Scientist: The target is a DUF2922 domain-containing protein from Clostridiaceae. Its site spans helix, strand and loop residues, and the design is a helical minibinder of 92 residues.

Target sequence: MNQRLELNFVKTDGAGARISLPNPDTSLEAEAVQNAMEAMIATDVFAPGGVALAAAQSARIVTTEITELDFEV

Starting binder: SEEEEEEEDESIRELNRLHKAGYKIMMEAKEEVKDLSKAEKRKKLRERKNEYLEELREEAEGLSPEERRKRRGMIISLDALLELTIDWFVNN

The predicted pose of the binder on its target:
């Protein structure tokens, strides 16, 4: 299973920050995800690279398919 | 390269570890509730989530005040993230 929820934040210095979580969901309500991201920002415990999160920028569900090609070496 | 190893965000790694454990608990609970109504599924899954979060709170009682503050923030974050998982399980 190669599905993840990618949460993209903007930090207080304007830089981006991505938090990626394992998540098998293929559909989520966008508003619900945004509310979760806002809760994370409000905790003030995340400071990637020493800079706090300021706002939710975007979120996406990434699904990766791997097809093994069988060949003799 | 060398620069990529200097600034790991411990808070993000801890969140991922705790979220993975909580997600696993939700997957196990999903099997227990699969024949219930949506309302009953949500109630049971929330109870299991809250039990997990309470265990994390109890573990924090032995930590420094600063570490307890970080754990509270993790719990708030996990609560919100695991609710997304519950909503998915109830509707699918």
């Amino acid at each position: 299973m190669n599905q993840r929820l990618e949460l993209n934040f903007v930090k207080t210095d304007g830089a981006g920050a991505r938090i990626s979580l394992p998540n098998p969901d293929t559909s989520l309500e966008a508003e619900a995800v945004q509310n979760a991201m806002e809760a994370m920002i409000a905790t003030d415990v995340f400071a990637p690279g020493g800079v706090a999160l300021a706002a939710a920028q975007s979120a996406r569900i990434v699904t990766t398919e791997i097809t093994e090609l069988d060949f003799e070496v | 390269s060398e620069e990529e190893e200097e600034e790991e965000d411990e808070s993000i790694r801890e969140l991922n570890r705790l979220h993975k454990a909580g997600y696993k608990i939700m997957m196990e609970a999903k099997e227990e509730v699969k024949d219930l109504s949506k309302a009953e599924k949500r109630k049971k899954l929330r109870e299991r989530k809250n039990e997990y979060l309470e265990e994390l709170r109890e573990e924090a009682e032995g930590l420094s005040p600063e570490e307890r503050r970080k754990r509270r923030g993790m719990i708030i974050s996990l609560d919100a993230l695991l609710e997304l998982t519950i909503d998915w399980f109830v509707n699918n």

Colleague: Every statement here about structure or binding comes from computation, not measurement. Binder helix 1 lies against target I19, L21 and F46, while helix 3 follows the target helix from A32 to T43. Each variant is compared with its parent sequence, the best design so far.

Scientist: Binder S11 hydrogen-bonds to the target's V45 backbone and touches F46, while binder L84 meets A32 and V33. Would S11M with L84H compromise the hold?

Colleague: Yes, severely, in the prediction. No reliable pose emerges. Methionine lacks serine's hydroxyl and histidine brings polarity to a nonpolar patch, so either could be responsible.

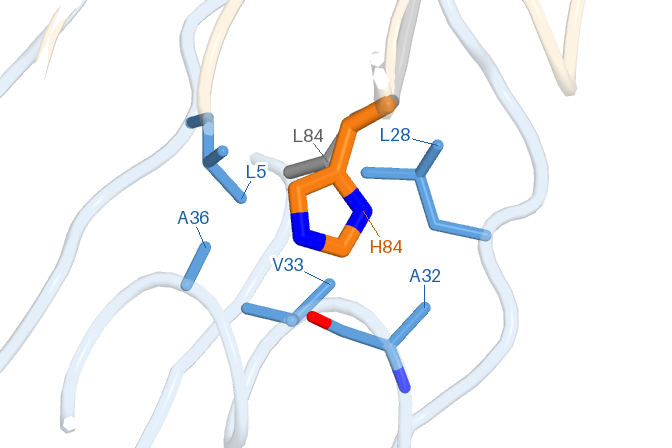
L84H is overlaid on the parent pose, with the old side chain gray, the new one orange, and target residues including A32 and V33 blue. Dashes in these pictures mark polar contacts in a single prediction; the description keeps to bonds found in a majority of the models.

Scientist: Binder Y23 rests on target P24, and binder S77 on F46. Does binding fall with Y23F and S77V?

Colleague: It is predicted to fall sharply. F23 keeps P24 and V77 adds target A39 and M40, but binder M74 loses F46 and binder L81 loses M40. Despite gains elsewhere, branched valine may disturb helix 3's seating.

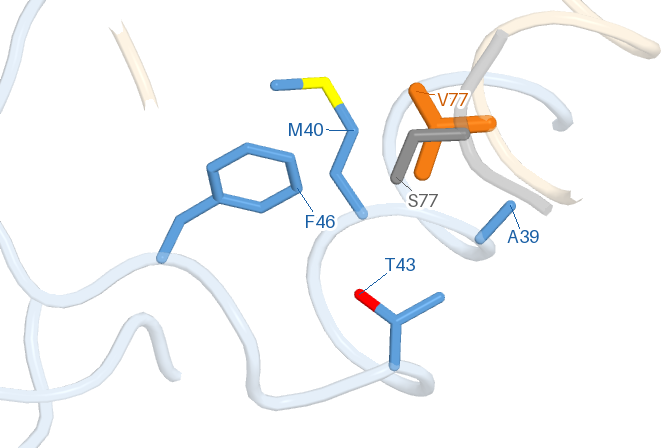
S77V appears with target A39, M40, T43 and F46.

Scientist: Binder N16 grazes target S20 and L21, and binder L81 sits against L21 and M40. Is binding worse or better with N16S and L81V?

Colleague: Far worse, as modelled, with no dependable pose. Valine may be too short to fill leucine's place, though its effect is not isolated.

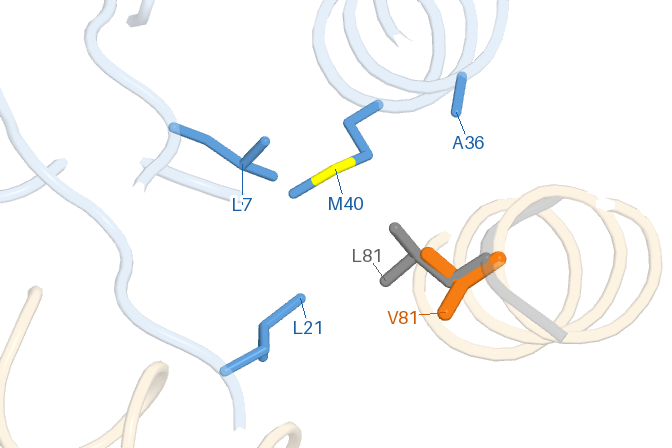
L81V is overlaid on the parent pose near target L21 and M40.

Scientist: Binder L15 contacts target L21 and F46, while binder R69 skims T43 through V45. What affinity change is expected from L15F with R69Y?

Colleague: A large predicted decrease. F15 adds target M40 and Y69 leans on V45, yet binder M74 loses F46. The rings may displace existing packing.

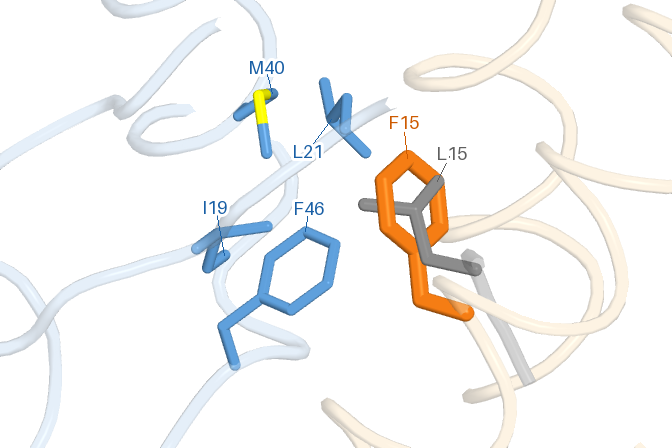
L15F appears with target I19, L21, M40 and F46.

Scientist: Binder D9, in a loop, touches target P48. Would D9R, with L15Y at the L21 and F46 contact, weaken the hold?

Colleague: Yes, the modelled hold is much weaker, and placement is uncertain. Charge reversal or a bulky, partly polar ring could explain it.

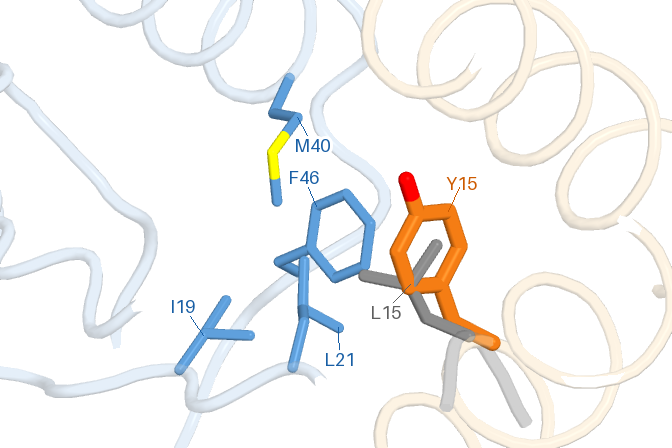
L15Y is overlaid on the parent pose near target L21 and F46.

Scientist: Does binding drop with L84F alone, where leucine meets target A32 and V33?

Colleague: It is predicted to drop. F84 adds target L5 and A36 and a backbone hydrogen bond with S27. Those gains don't explain the result; perhaps the ring fits less comfortably.

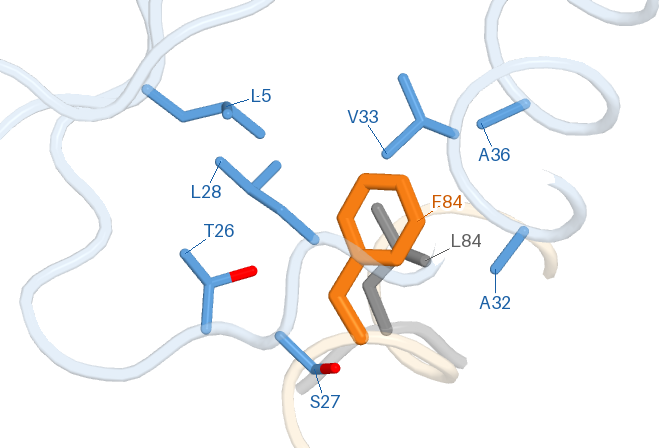
L84F appears with target L5, S27, A32, V33 and A36.

Scientist: Is binding worse or better with D9E, at the contact with target P48?

Colleague: Far worse, by computation. E9 has no stable partner, although binder K20 picks up target P22. Charge is unchanged, suggesting that aspartate's shorter reach matters.

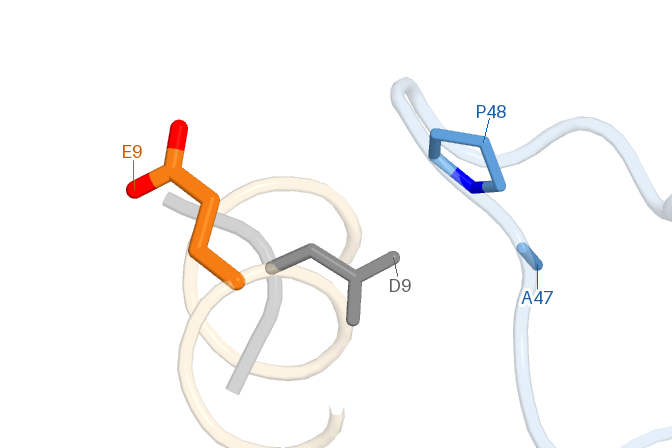
D9E appears with target A47 and P48.

Scientist: What is expected from N16Q, beside target S20 and L21, with L84E, at the A32 and V33 contact?

Colleague: A large loss of predicted affinity, without a trustworthy pose. Burying a carboxylate against nonpolar residues is a plausible cost.

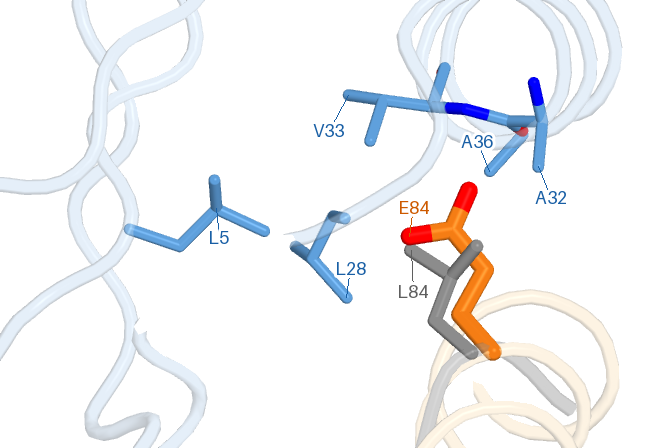
L84E is overlaid on the parent pose near target A32 and V33.

Scientist: Would D9P and S77K, replacing the partners of target P48 and F46, compromise the hold?

Colleague: Yes, greatly, in the prediction. The binding position is unresolved. Proline may restrict the loop, or lysine may crowd a tight, oily spot.

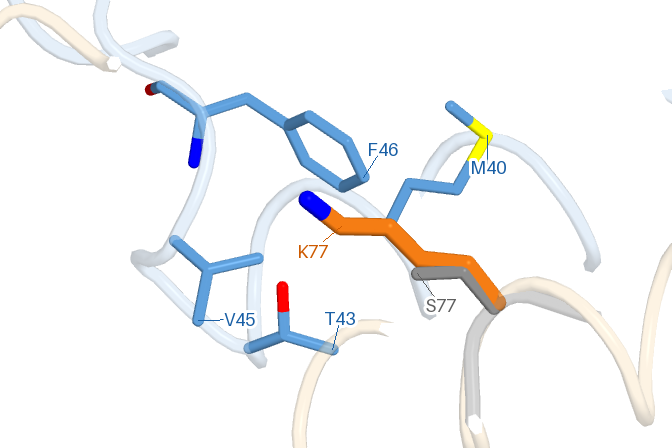
S77K is overlaid on the parent pose near target M40 and F46.

Scientist: Binder I76 rests on target T43. Does binding decline with I76E plus L84K, at the A32 and V33 patch?

Colleague: Predicted binding declines steeply, leaving no clear pose. Both substitutions replace hydrophobic packing with charges that probably prefer water.

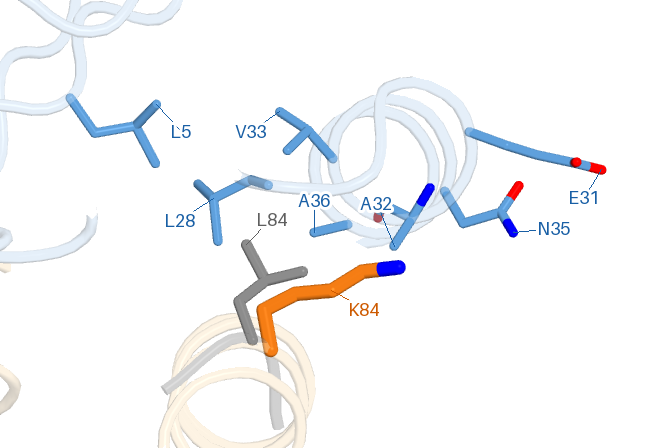
L84K is overlaid on the parent pose near target A32 and V33.

Scientist: Binder A80 touches target A36, one turn from L84's partners A32 and V33. Is binding worse or better with A80L and L84E?

Colleague: Much worse, as computed, with no secure placement. Both variants containing L84E fare badly, so leucine's own effect at 80 remains unknown.

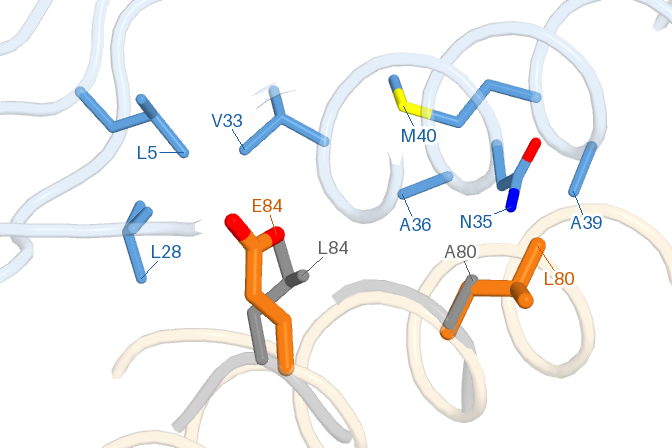
A80L and L84E are overlaid on the parent pose near target V33, A36 and M40.

Scientist: Binder G73 brushes target T43 and V45, and binder S77 meets F46. How should affinity change with G73T and S77M?

Colleague: A large decrease is predicted, and no convincing complex forms. Enlarging two small residues on one helical face may hold it off the target.

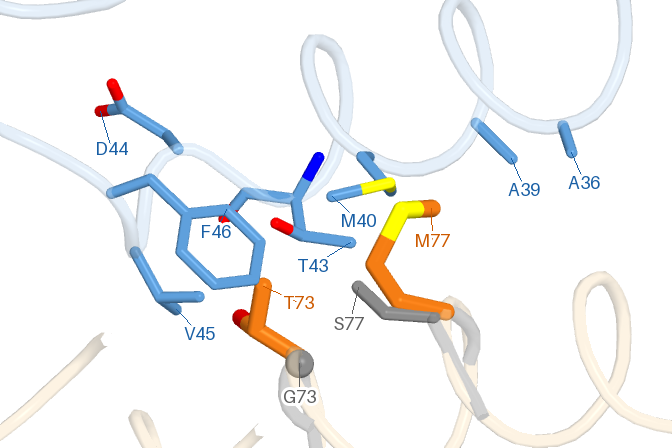
S77M and G73T are overlaid on the parent pose near target T43, V45 and F46.

Scientist: Binder W88, late in helix 3, lies against target D25 and hydrogen-bonds to it. Would W88S compromise the hold?

Colleague: Unlikely; the hold is predicted to tighten, and this becomes the parent sequence. S88 still hydrogen-bonds to D25, and binder N92 joins it. A small hydroxyl may suit this polar loop better than a bulky indole.

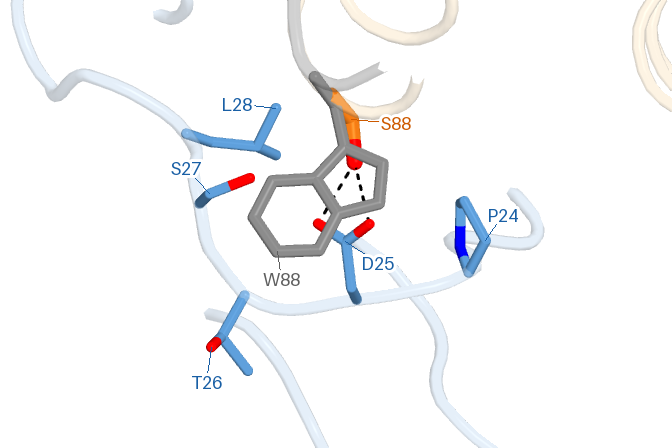
W88S appears with the target loop from P24 to L28.

Scientist: Does binding fall with L81M, where leucine contacts target L21 and M40?

Colleague: Yes, sharply, in the prediction, and the pose becomes unreliable. Methionine is also hydrophobic, so leucine's particular shape probably matters, consistent with the variant containing valine here.

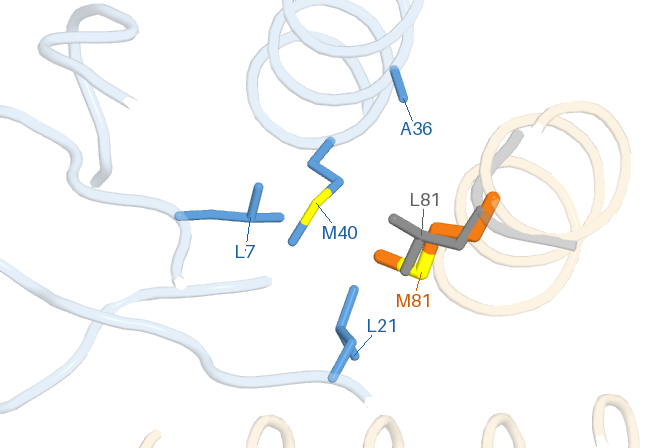
L81M appears with target L7, L21, A36 and M40.

Scientist: Binder H19 now touches target L21 and P22, and binder A80 meets A36. Is binding worse or better with H19R and A80E?

Colleague: Far worse, as modelled, with no settled pose. Either long, charged side chain could be ill suited to these nonpolar partners.

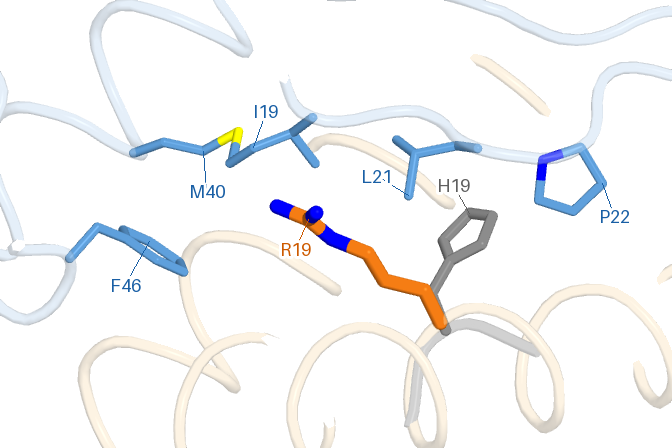
H19R is overlaid on the parent pose near target L21 and P22.

Scientist: Binder Y23 covers target P22 and P24, and binder M74 touches F46. What is expected from Y23L with M74L?

Colleague: An increase in predicted affinity, so both join W88S in the parent sequence. The leucines keep those partners. Binder I12 gains target F46, L15 regains L21, and N16 hydrogen-bonds to the S20 backbone, while binder H19 loses P22 and N92 loses its D25 bond. Helix 1 may seat better, though neither substitution can be credited alone.

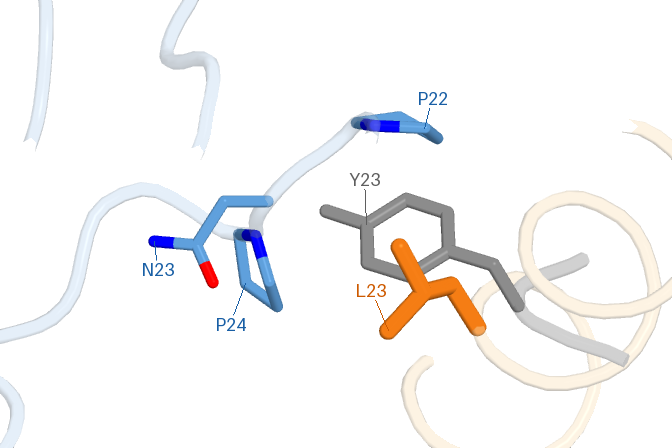
Y23L appears with target P22, N23 and P24.

Scientist: Binder K20 rests on target P22, while binder G73 scarcely reaches T43 and V45. Would K20R with G73Y loosen the hold?

Colleague: Yes, it is predicted to loosen. R20 keeps P22, Y73 settles against T43 and V45, and binder M27 reaches target M1. These contacts don't explain the decline.

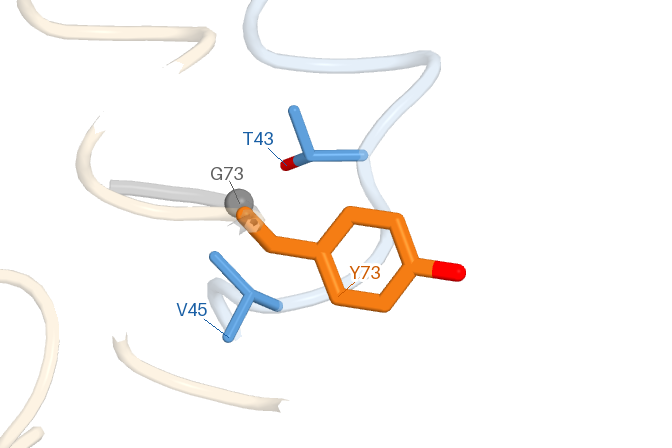
G73Y appears with target T43 and V45.

Scientist: Binder I12 contacts target I19, F46 and P48, whereas binder K43, in helix 2, has no lasting partner. Does binding drop with I12V and K43R?

Colleague: No, predicted binding stays about level, and the parent sequence is kept. V12 retains only I19 and R43 remains unengaged, suggesting that isoleucine's extra reach contributes little.

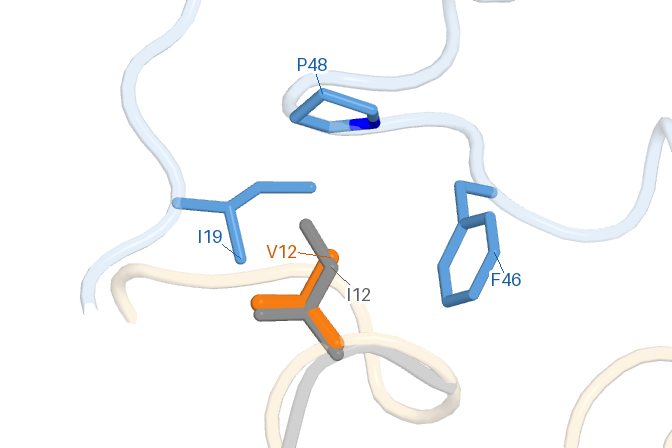
I12V appears with target I19, F46 and P48.

Scientist: Binder A21, in helix 1, makes no persistent target contact. Is binding worse or better with A21E?

Colleague: Neither; the prediction is about the same, and the parent sequence stays. E21 also lies clear of the target, probably explaining why its charge is tolerated.

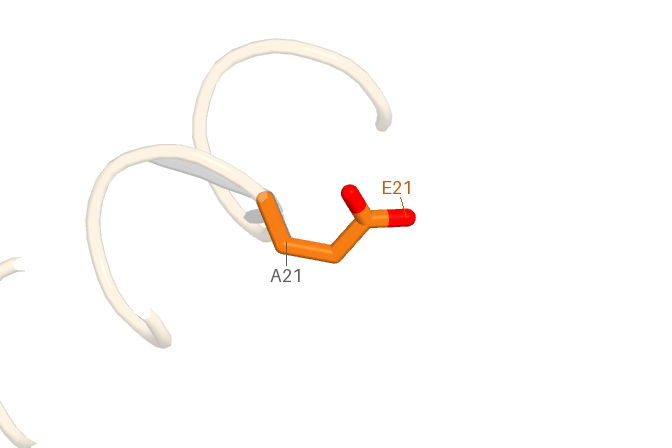
A21E appears with no target residue close enough to draw.

Scientist: Which design is best overall?

Colleague: The one carrying Y23L, M74L and W88S. Its predicted binding is far better than the starting design's, with a confidently modelled interface.

Final sequence: SEEEEEEEDESIRELNRLHKAGLKIMMEAKEEVKDLSKAEKRKKLRERKNEYLEELREEAEGLSPEERRKRRGLIISLDALLELTIDSFVNN

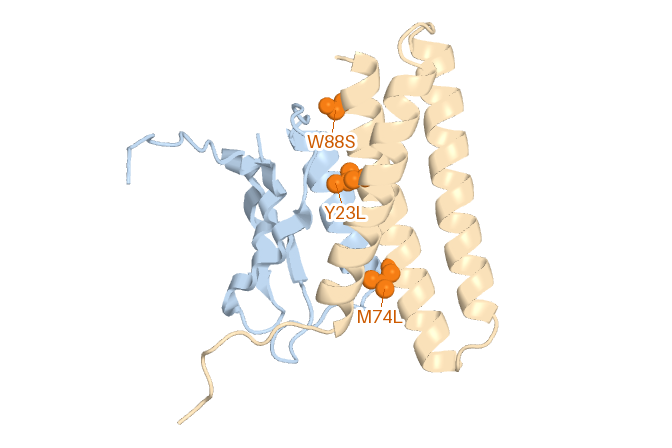
The final complex shows the target in pale blue, the binder in pale orange, and the changed side chains as orange spheres.

Scientist: What does this target want from a binder?

Colleague: The predictions favor closely fitted nonpolar side chains. Binder I12 and L15 cover target I19, L21 and F46, with valine tolerated at 12. Leucines suit binder position 23 against target P22 and P24, 74 against F46, 81 against L21 and M40, and 84 against A32 and V33. Binder I76 covers T43, while 73, 77 and 80 seem best kept small, although that evidence comes from paired substitutions.

Around this core they favor short polar residues. In the final model, binder D9, S11 and N16 hydrogen-bond to the target backbone at A47, V45 and S20, respectively, and binder S88 now bonds to T26 and the S27 backbone.

They disfavor lengthening D9, reshaping L81 or enlarging L84, and paired substitutions also caution against aromatic rings at 15 and charges on the packing face. Extra contacts alone do not ensure better predicted binding.